Biochemist: The target is the transglutaminase-like domain-containing protein from an Alphaproteobacteria bacterium, and the binder is a nanobody. Every structure and binding effect discussed here is a computed prediction, not a measurement. Residues are numbered sequentially along each chain.

Target sequence: MPVQPTIGRMSLSEAQAYLNGGLVGLDVFQLREGVPPISEALRSGRLRYERRDEEEHWKNIREIWADGFGDCEDLASAIAAELIFFRGHRAELRLFRVRPGLVHAVAVDLTTGEVYDPSRTGGMGAP

Starting nanobody sequence: EVQLVESGGGLVQAGGSLRLSCVASGIIFDSIVMAWYRQPPGNERDWVATIYYGEGIYADSVKGRFTVSRDNAKNTLYLQMNSLEPEDTATYYCWDDYRKIWGQGTLVTVSS

Structure prediction before any mutation:
Amino acid sequence: MPVQPTIGRMSLSEAQAYLNGGLVGLDVFQLREGVPPISEALRSGRLRYERRDEEEHWKNIREIWADGFGDCEDLASAIAAELIFFRGHRAELRLFRVRPGLVHAVAVDLTTGEVYDPSRTGGMGAP
Amino acid sequence: EVQLVESGGGLVQAGGSLRLSCVASGIIFDSIVMAWYRQPPGNERDWVATIYYGEGIYADSVKGRFTVSRDNAKNTLYLQMNSLEPEDTATYYCWDDYRKIWGQGTLVTVSS
């Protein structure tokens, strides 16, 4: 039984609200339970950024670790959660349209103004 | 060498407006992330607004009053500041996240 709504039916604003209210919250909960953060592993290449067109599911942190990769929404949500949990900062995921048919996600630290782009890290999408 | 040069600061009465400009001197204005910060007299530098591609993200203190924008053809980042208040008094700095460089700053003074 799916635990997420159908992604393709939401507006950009609705998807952003869902991710921040749902996935980021779940990622914070998992970090609190002791699931390892992904930022260092993403920087080192142990976890990868990969775009997967066939995926209809946004991954939480446990799933990122199990699969060894995530797309921009998965990783940005996890990074936002790490900023919240480990730094005590206000943070969120932001979505934006790069071009027609292509949406990208980043984590924004609303305390410092820093933007973490998981697709540009080479392993450096994290605090 | 690439430099960021802010302009448009000055003295303005409360309730007024200013538009700051940040011109990138150099060949390419290609940074995806740029931002404005401000340093009030005697205080630490505070985040004001970030632009990612063309989308603005704002600190709570300025949301609804300030607008960040960019004109890539002119290699310029803008900050439109409306409904200015005395607490907006600060030196305003432009930040290029790709190059990790600051501008020199432009002073904004908002008088009662």

Biochemist: Take Y52R first. Tyr52, in the binder's CDR2, packs against the target's Phe96, Val106 and Val115 and hydrogen-bonds to its Asp117. In which direction does the substitution shift predicted affinity?

Structural biologist: Downward, by a large margin, so the starting design remains the running best. The model finds no arrangement it can trust, leaving no new contacts to read. Probably a charged, flexible arginine is a poor replacement for an aromatic ring among Phe96 and two valines, even with Asp117 nearby.

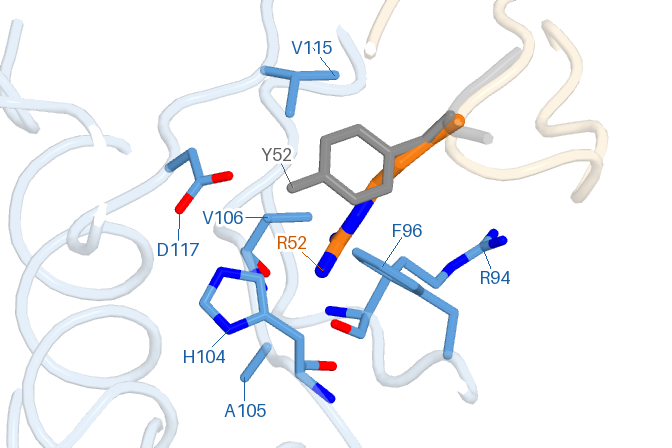
Y52R, with the variant laid onto the earlier design's pose; the old side chain is gray, the new one orange, and target residues, including Phe96, Val106 and Asp117, are blue. Throughout, dashed lines are the polar contacts of just the one model drawn; some don't hold up in repeat predictions, and the text doesn't count them.

Biochemist: Next, I57E. Ile57, also in CDR2, packs on the target's Val108. Is predicted complex formation favoured or disfavoured?

Structural biologist: Disfavoured, and the substitution is not kept. Again no dependable pose emerges. The likely problem is a negative charge where an aliphatic side chain had met a valine.

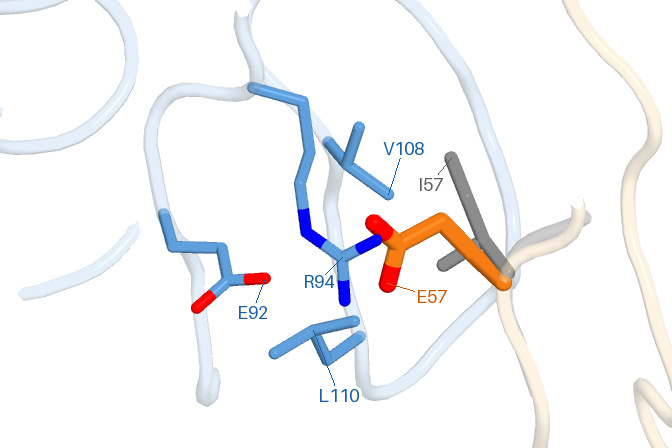
I57E, with the variant laid onto the earlier design's pose, near target residues Glu92, Arg94, Val108 and Leu110.

Biochemist: Now a pair, Y52F with Y98V. Tyr52 has the contacts we described; Tyr98, in CDR3, only grazes the target's Arg120. For this variant, which way does predicted binding move?

Structural biologist: Downward; the design is expected to bind worse than the running best, which stands. The interface can't be modelled with confidence. Phe52 gives up a hydroxyl and Val98 an entire aromatic ring, but the pair alone can't say which change matters.

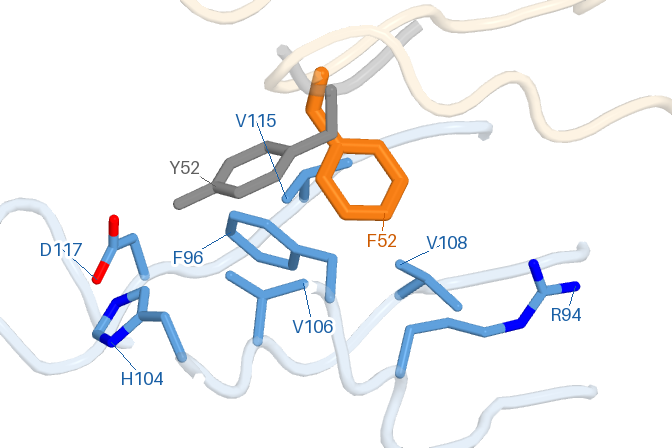
Y52F, shown near target residues including Phe96, Val106, Val115 and Asp117.

Biochemist: I32K puts a lysine in CDR1, where Ile32 packs on the target's Arg120. Which way does predicted affinity go?

Structural biologist: Downward, so isoleucine stays. The prediction offers no reliable placement for the lysine complex. Like charges are the plain suspicion: lysine and Arg120 are both positive.

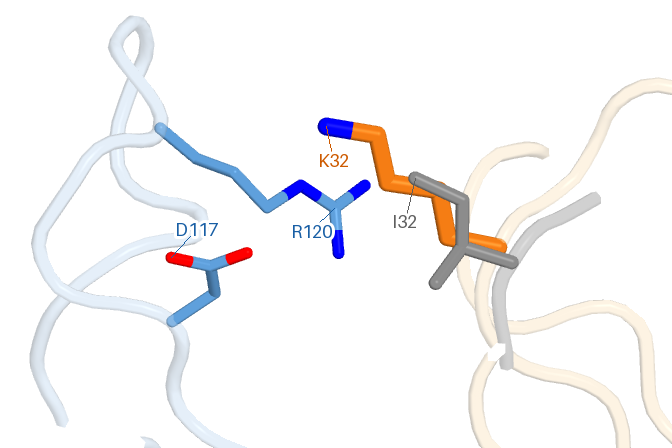
I32K, near target residues Asp117 and Arg120.

Biochemist: V33T is a gentler substitution, also in CDR1. Val33 packs on the target's Val115. Is predicted complex formation favoured or disfavoured?

Structural biologist: Neither; the design ranks about level with the running best, and valine is retained. Thr33 still packs on Val115. The two side chains are similar in size, which probably explains why the added hydroxyl costs little.

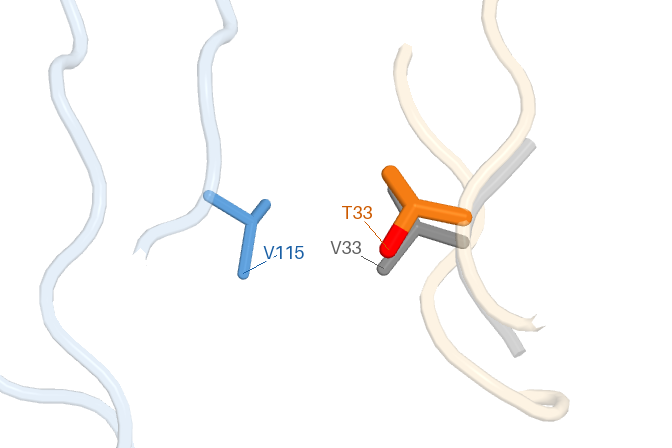
V33T, near target residue Val115.

Biochemist: Y98N changes CDR3 alone. Tyr98 has that slight contact with the target's Arg120. What direction do you predict for binding?

Structural biologist: Downward; binding is predicted to deteriorate, and Tyr98 stays. No trustworthy pose is available. Asparagine is smaller and lacks the ring, but so light a starting contact doesn't really explain the loss.

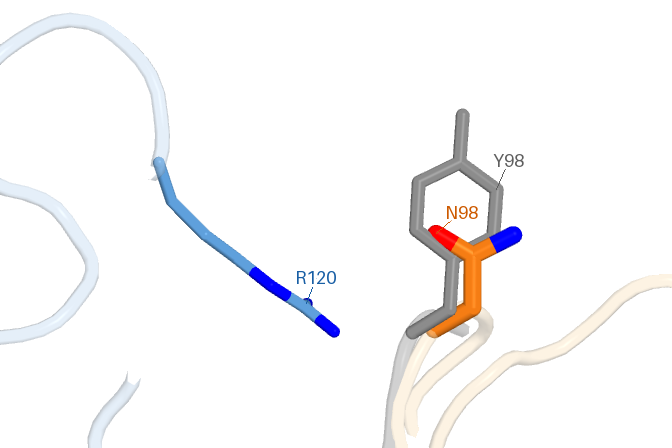
Y98N, near target residue Arg120.

Biochemist: V33M and I57E come together next. Val33 sits on the target's Val115, and Ile57 on its Val108. How does the pair shift predicted affinity?

Structural biologist: Downward, and neither substitution is carried forward. The model can't settle the complex. I57E was already unfavourable alone, so its charge may suffice to explain this; the effect of Met33 remains unknown.

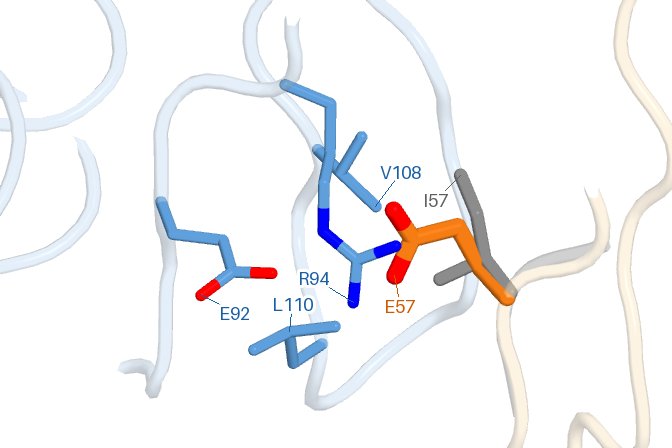
I57E, with the variant laid onto the earlier design's pose, near target residues Glu92, Arg94, Val108 and Leu110.

Biochemist: F29D lies in CDR1, but Phe29 has no steady contact with the target. Is predicted complex formation favoured or disfavoured?

Structural biologist: Favoured, strongly. F29D is carried forward in the new running best. Asp29 has no steady target contact either, so the contacts don't explain the gain. Any benefit must be indirect, and its origin is unresolved.

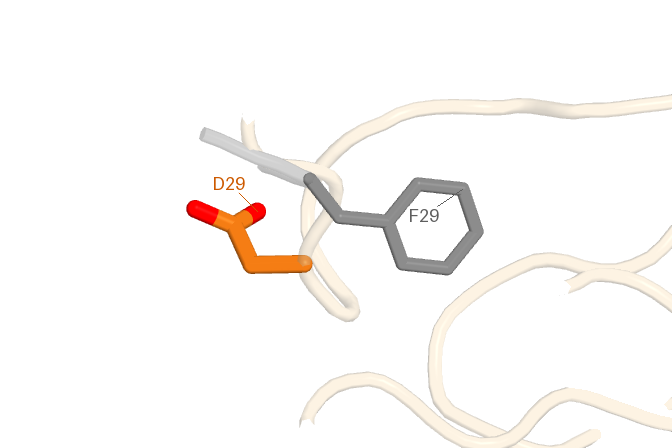
F29D, with the old binder laid onto the new pose; no target residue is close enough to be drawn.

Biochemist: On that background, consider T50D with G56D, both in CDR2. Thr50 now lightly touches the target's Gly113 and Val115, while Gly56 brushes its Arg94. Which way does predicted binding move?

Structural biologist: Downward, and steeply; both substitutions are dropped. There is no credible pose to inspect. Asp50 would put a charge beside Val115, a plausible penalty, whereas Asp56 near Arg94 might have looked attractive. The pair doesn't separate their effects.

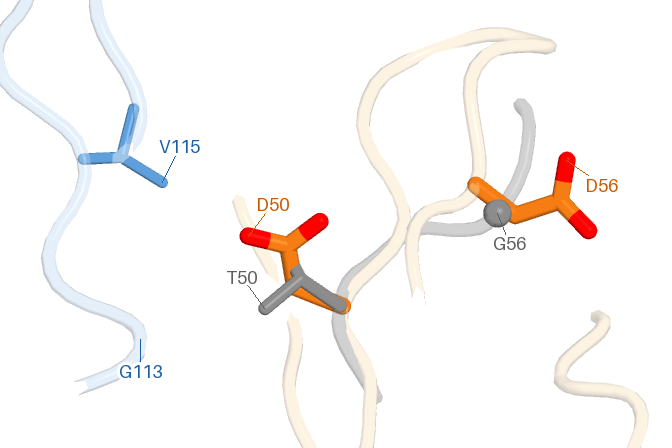
T50D and G56D, with the variant laid onto the earlier design's pose, near target residues Gly113 and Val115.

Biochemist: Y52F now appears by itself. In the running best, Tyr52 packs on the target's Phe96 and Val106 and hydrogen-bonds to Asp117. How does predicted affinity shift?

Structural biologist: Upward, so Phe52 joins Asp29 in the running best. It keeps the packing on Phe96 and Val106 but loses the hydrogen bond. Perhaps a fully apolar ring suits this hydrophobic patch better. The earlier pair with Y98V fared worse, which points suspicion at Val98, though the background has changed too.

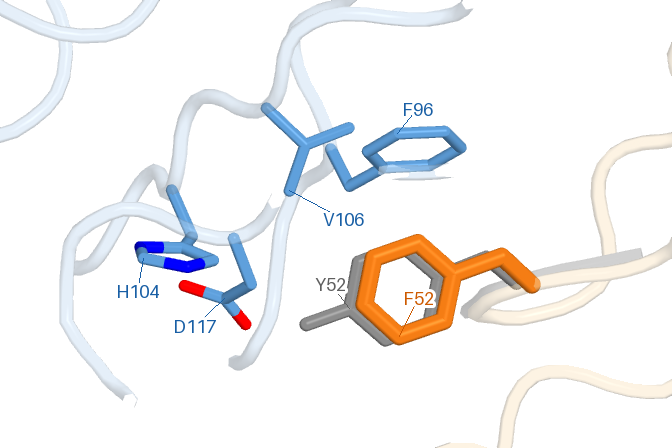
Y52F, near target residues Phe96, His104, Val106 and Asp117.

Biochemist: F52R arrives with Y98D. Phe52 packs on the target's Phe96 and Val106; Tyr98 still just grazes Arg120. Is predicted complex formation favoured or disfavoured?

Structural biologist: Disfavoured, by a wide margin, and the running best is unchanged. No confident geometry results. Arginine at 52 again replaces an apolar ring with a charge, which may weigh heavily, but Asp98 could contribute too.

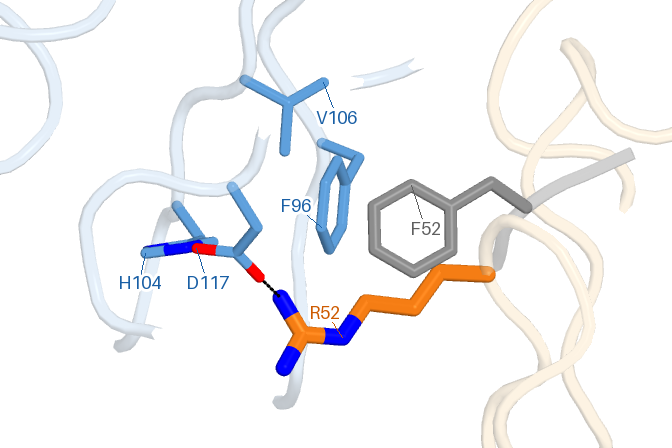
F52R, near target residues Phe96, His104, Val106 and Asp117.

Biochemist: I57W enlarges the side chain at 57. Ile57 currently packs on the target's Arg94 and Val108. What direction do you predict for binding?

Structural biologist: Downward, far below the running best, so isoleucine stays. The binder adopts a different pose, with Trp57 packing on Phe96, Val98 and His104 and hydrogen-bonding to Asp117. Tryptophan's bulk probably doesn't fit the original site, and its many new contacts don't rescue the predicted ranking.

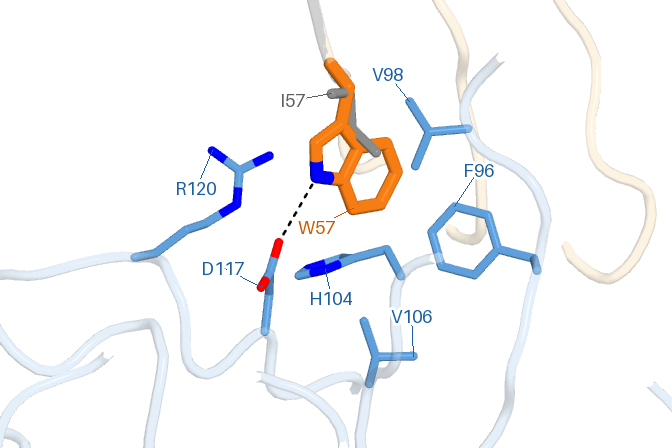
I57W, with the old binder laid onto the new pose, near target residues including Phe96, Val98, His104 and Asp117.

Biochemist: F52A trims the ring that packs on the target's Phe96 and Val106. Which way does predicted affinity go?

Structural biologist: Downward; Phe52 is kept. Ala52 still packs on Phe96 but no longer on Val106, while the binder's neighbouring Tyr53 gains packing on His104. The smaller side chain likely covers too little of the hydrophobic surface.

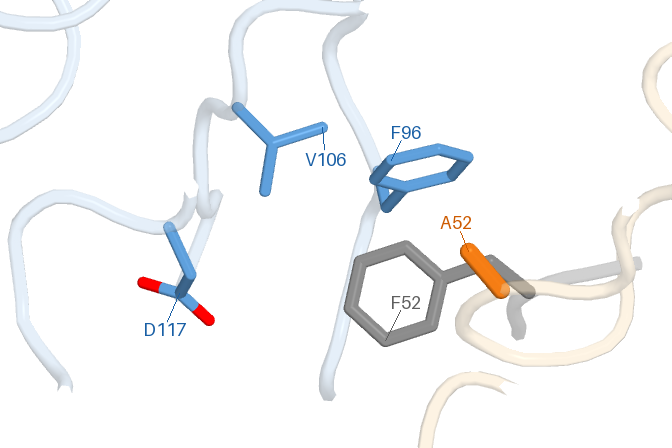
F52A, near target residues Phe96, Val106 and Asp117.

Biochemist: F52Y is combined with Y53I, both in CDR2. Phe52 packs on the target's Phe96 and Val106, and Tyr53 on its Phe96 and Val98. Is predicted complex formation favoured or disfavoured?

Structural biologist: Disfavoured, so neither is adopted. Yet Tyr52 gains packing on Val115 and Asp117 and hydrogen bonds to Asp117 and Arg120, and Ile53 keeps both of its partners. Elsewhere, Ser31's backbone bonds to Arg120, and Thr50's side chain to Gly113's backbone. The contact list doesn't explain the decline; losing the ring at 53 is one possibility.

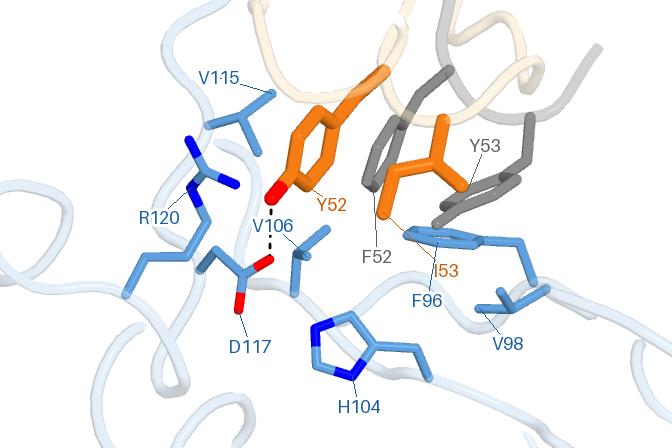
F52Y and Y53I, near target residues including Phe96, Val98, Val106, Asp117 and Arg120.

Biochemist: S31N in CDR1 comes with D97T in CDR3. Ser31 has no steady target contact, and Asp97 only skims the target's Arg120. For this variant, where does predicted binding go?

Structural biologist: Upward; both substitutions enter the running best. Asn31 now lightly touches Arg120, while Thr97 has no steady contact. The pose shifts: Phe52 adds packing on Arg94 and Val108, and Thr50 hydrogen-bonds to Gly113's backbone. In exchange, Tyr37 loses its bond to Thr112's backbone, Trp47 its packing on Leu110, and Ile57 its packing on Arg94. Broader packing by Phe52 may help, but credit can't be divided between the two substitutions.

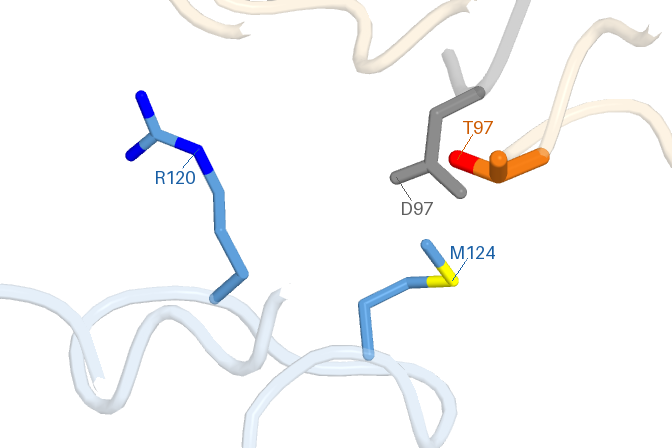
D97T, near target residues Arg120 and Met124.

Biochemist: Last, I32S in CDR1. In this shifted pose Ile32 no longer has a steady target contact. How does predicted affinity shift?

Structural biologist: In neither direction; the design is about level, and Ile32 is retained. Ser32 makes no steady contact either, which plausibly accounts for the tolerance. Trp47 regains packing on Leu110 and Tyr98 packs on Arg120, without a clear predicted benefit.

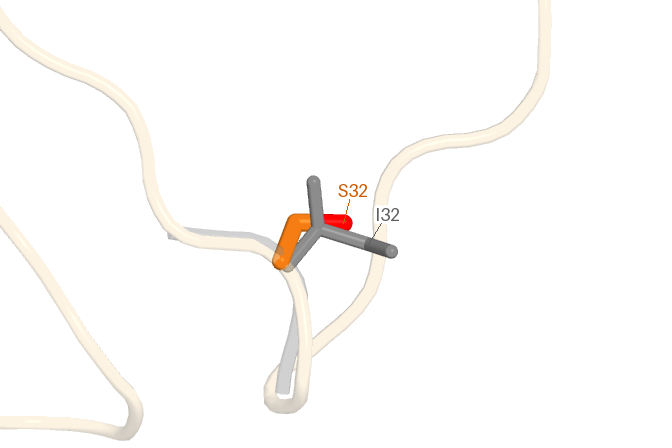
I32S; no target residue is close enough to be drawn.

Biochemist: Which design finishes as the overall best?

Structural biologist: The one carrying F29D, Y52F, S31N and D97T, predicted to bind far better than the start, with a confidently modelled interface.

Final nanobody sequence: EVQLVESGGGLVQAGGSLRLSCVASGIIDDNIVMAWYRQPPGNERDWVATIFYGEGIYADSVKGRFTVSRDNAKNTLYLQMNSLEPEDTATYYCWDTYRKIWGQGTLVTVSS

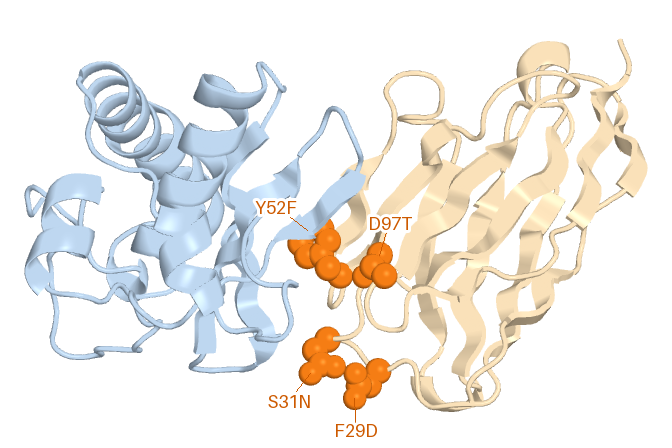
The whole final complex, with the target pale blue, the binder pale orange, and side chains that differ from the start as orange spheres.

Biochemist: So what does this target want from a binder?

Structural biologist: The predictions favor an apolar aromatic ring at 52, where Phe52 spans the target's Arg94, Phe96, Val106, Val108 and Val115. Alanine is too small there, and arginine fares badly both times, once alongside another change. Tyr53 adds aromatic packing on Phe96, Val98 and His104; its replacement by isoleucine was tried only with F52Y, so that lesson is tentative.

At 57, a mid-sized aliphatic side chain suits Val108, Leu110 and Gly113; avoid glutamate's charge and tryptophan's bulk. At 33, a small side chain such as valine or threonine suits Val115. Thr50 offers a side-chain hydrogen bond to Gly113's backbone, and aspartate there is suspect, though tested only alongside G56D.

Trp47 packs on Thr112 and Gly113, Glu55 packs on Phe96, and Asp60 forms a salt bridge with Arg90. None of these three was varied, so keeping them is the cautious choice. Keep Tyr98 as well: asparagine alone is unfavourable, although the reason is unclear. At 32, avoid lysine near Arg120; serine is tolerated in the later pose.

Finally, look beyond direct contacts. Asp29 brings a large predicted gain without touching the target, and the Asn31 and Thr97 pair helps for reasons the contacts only partly suggest.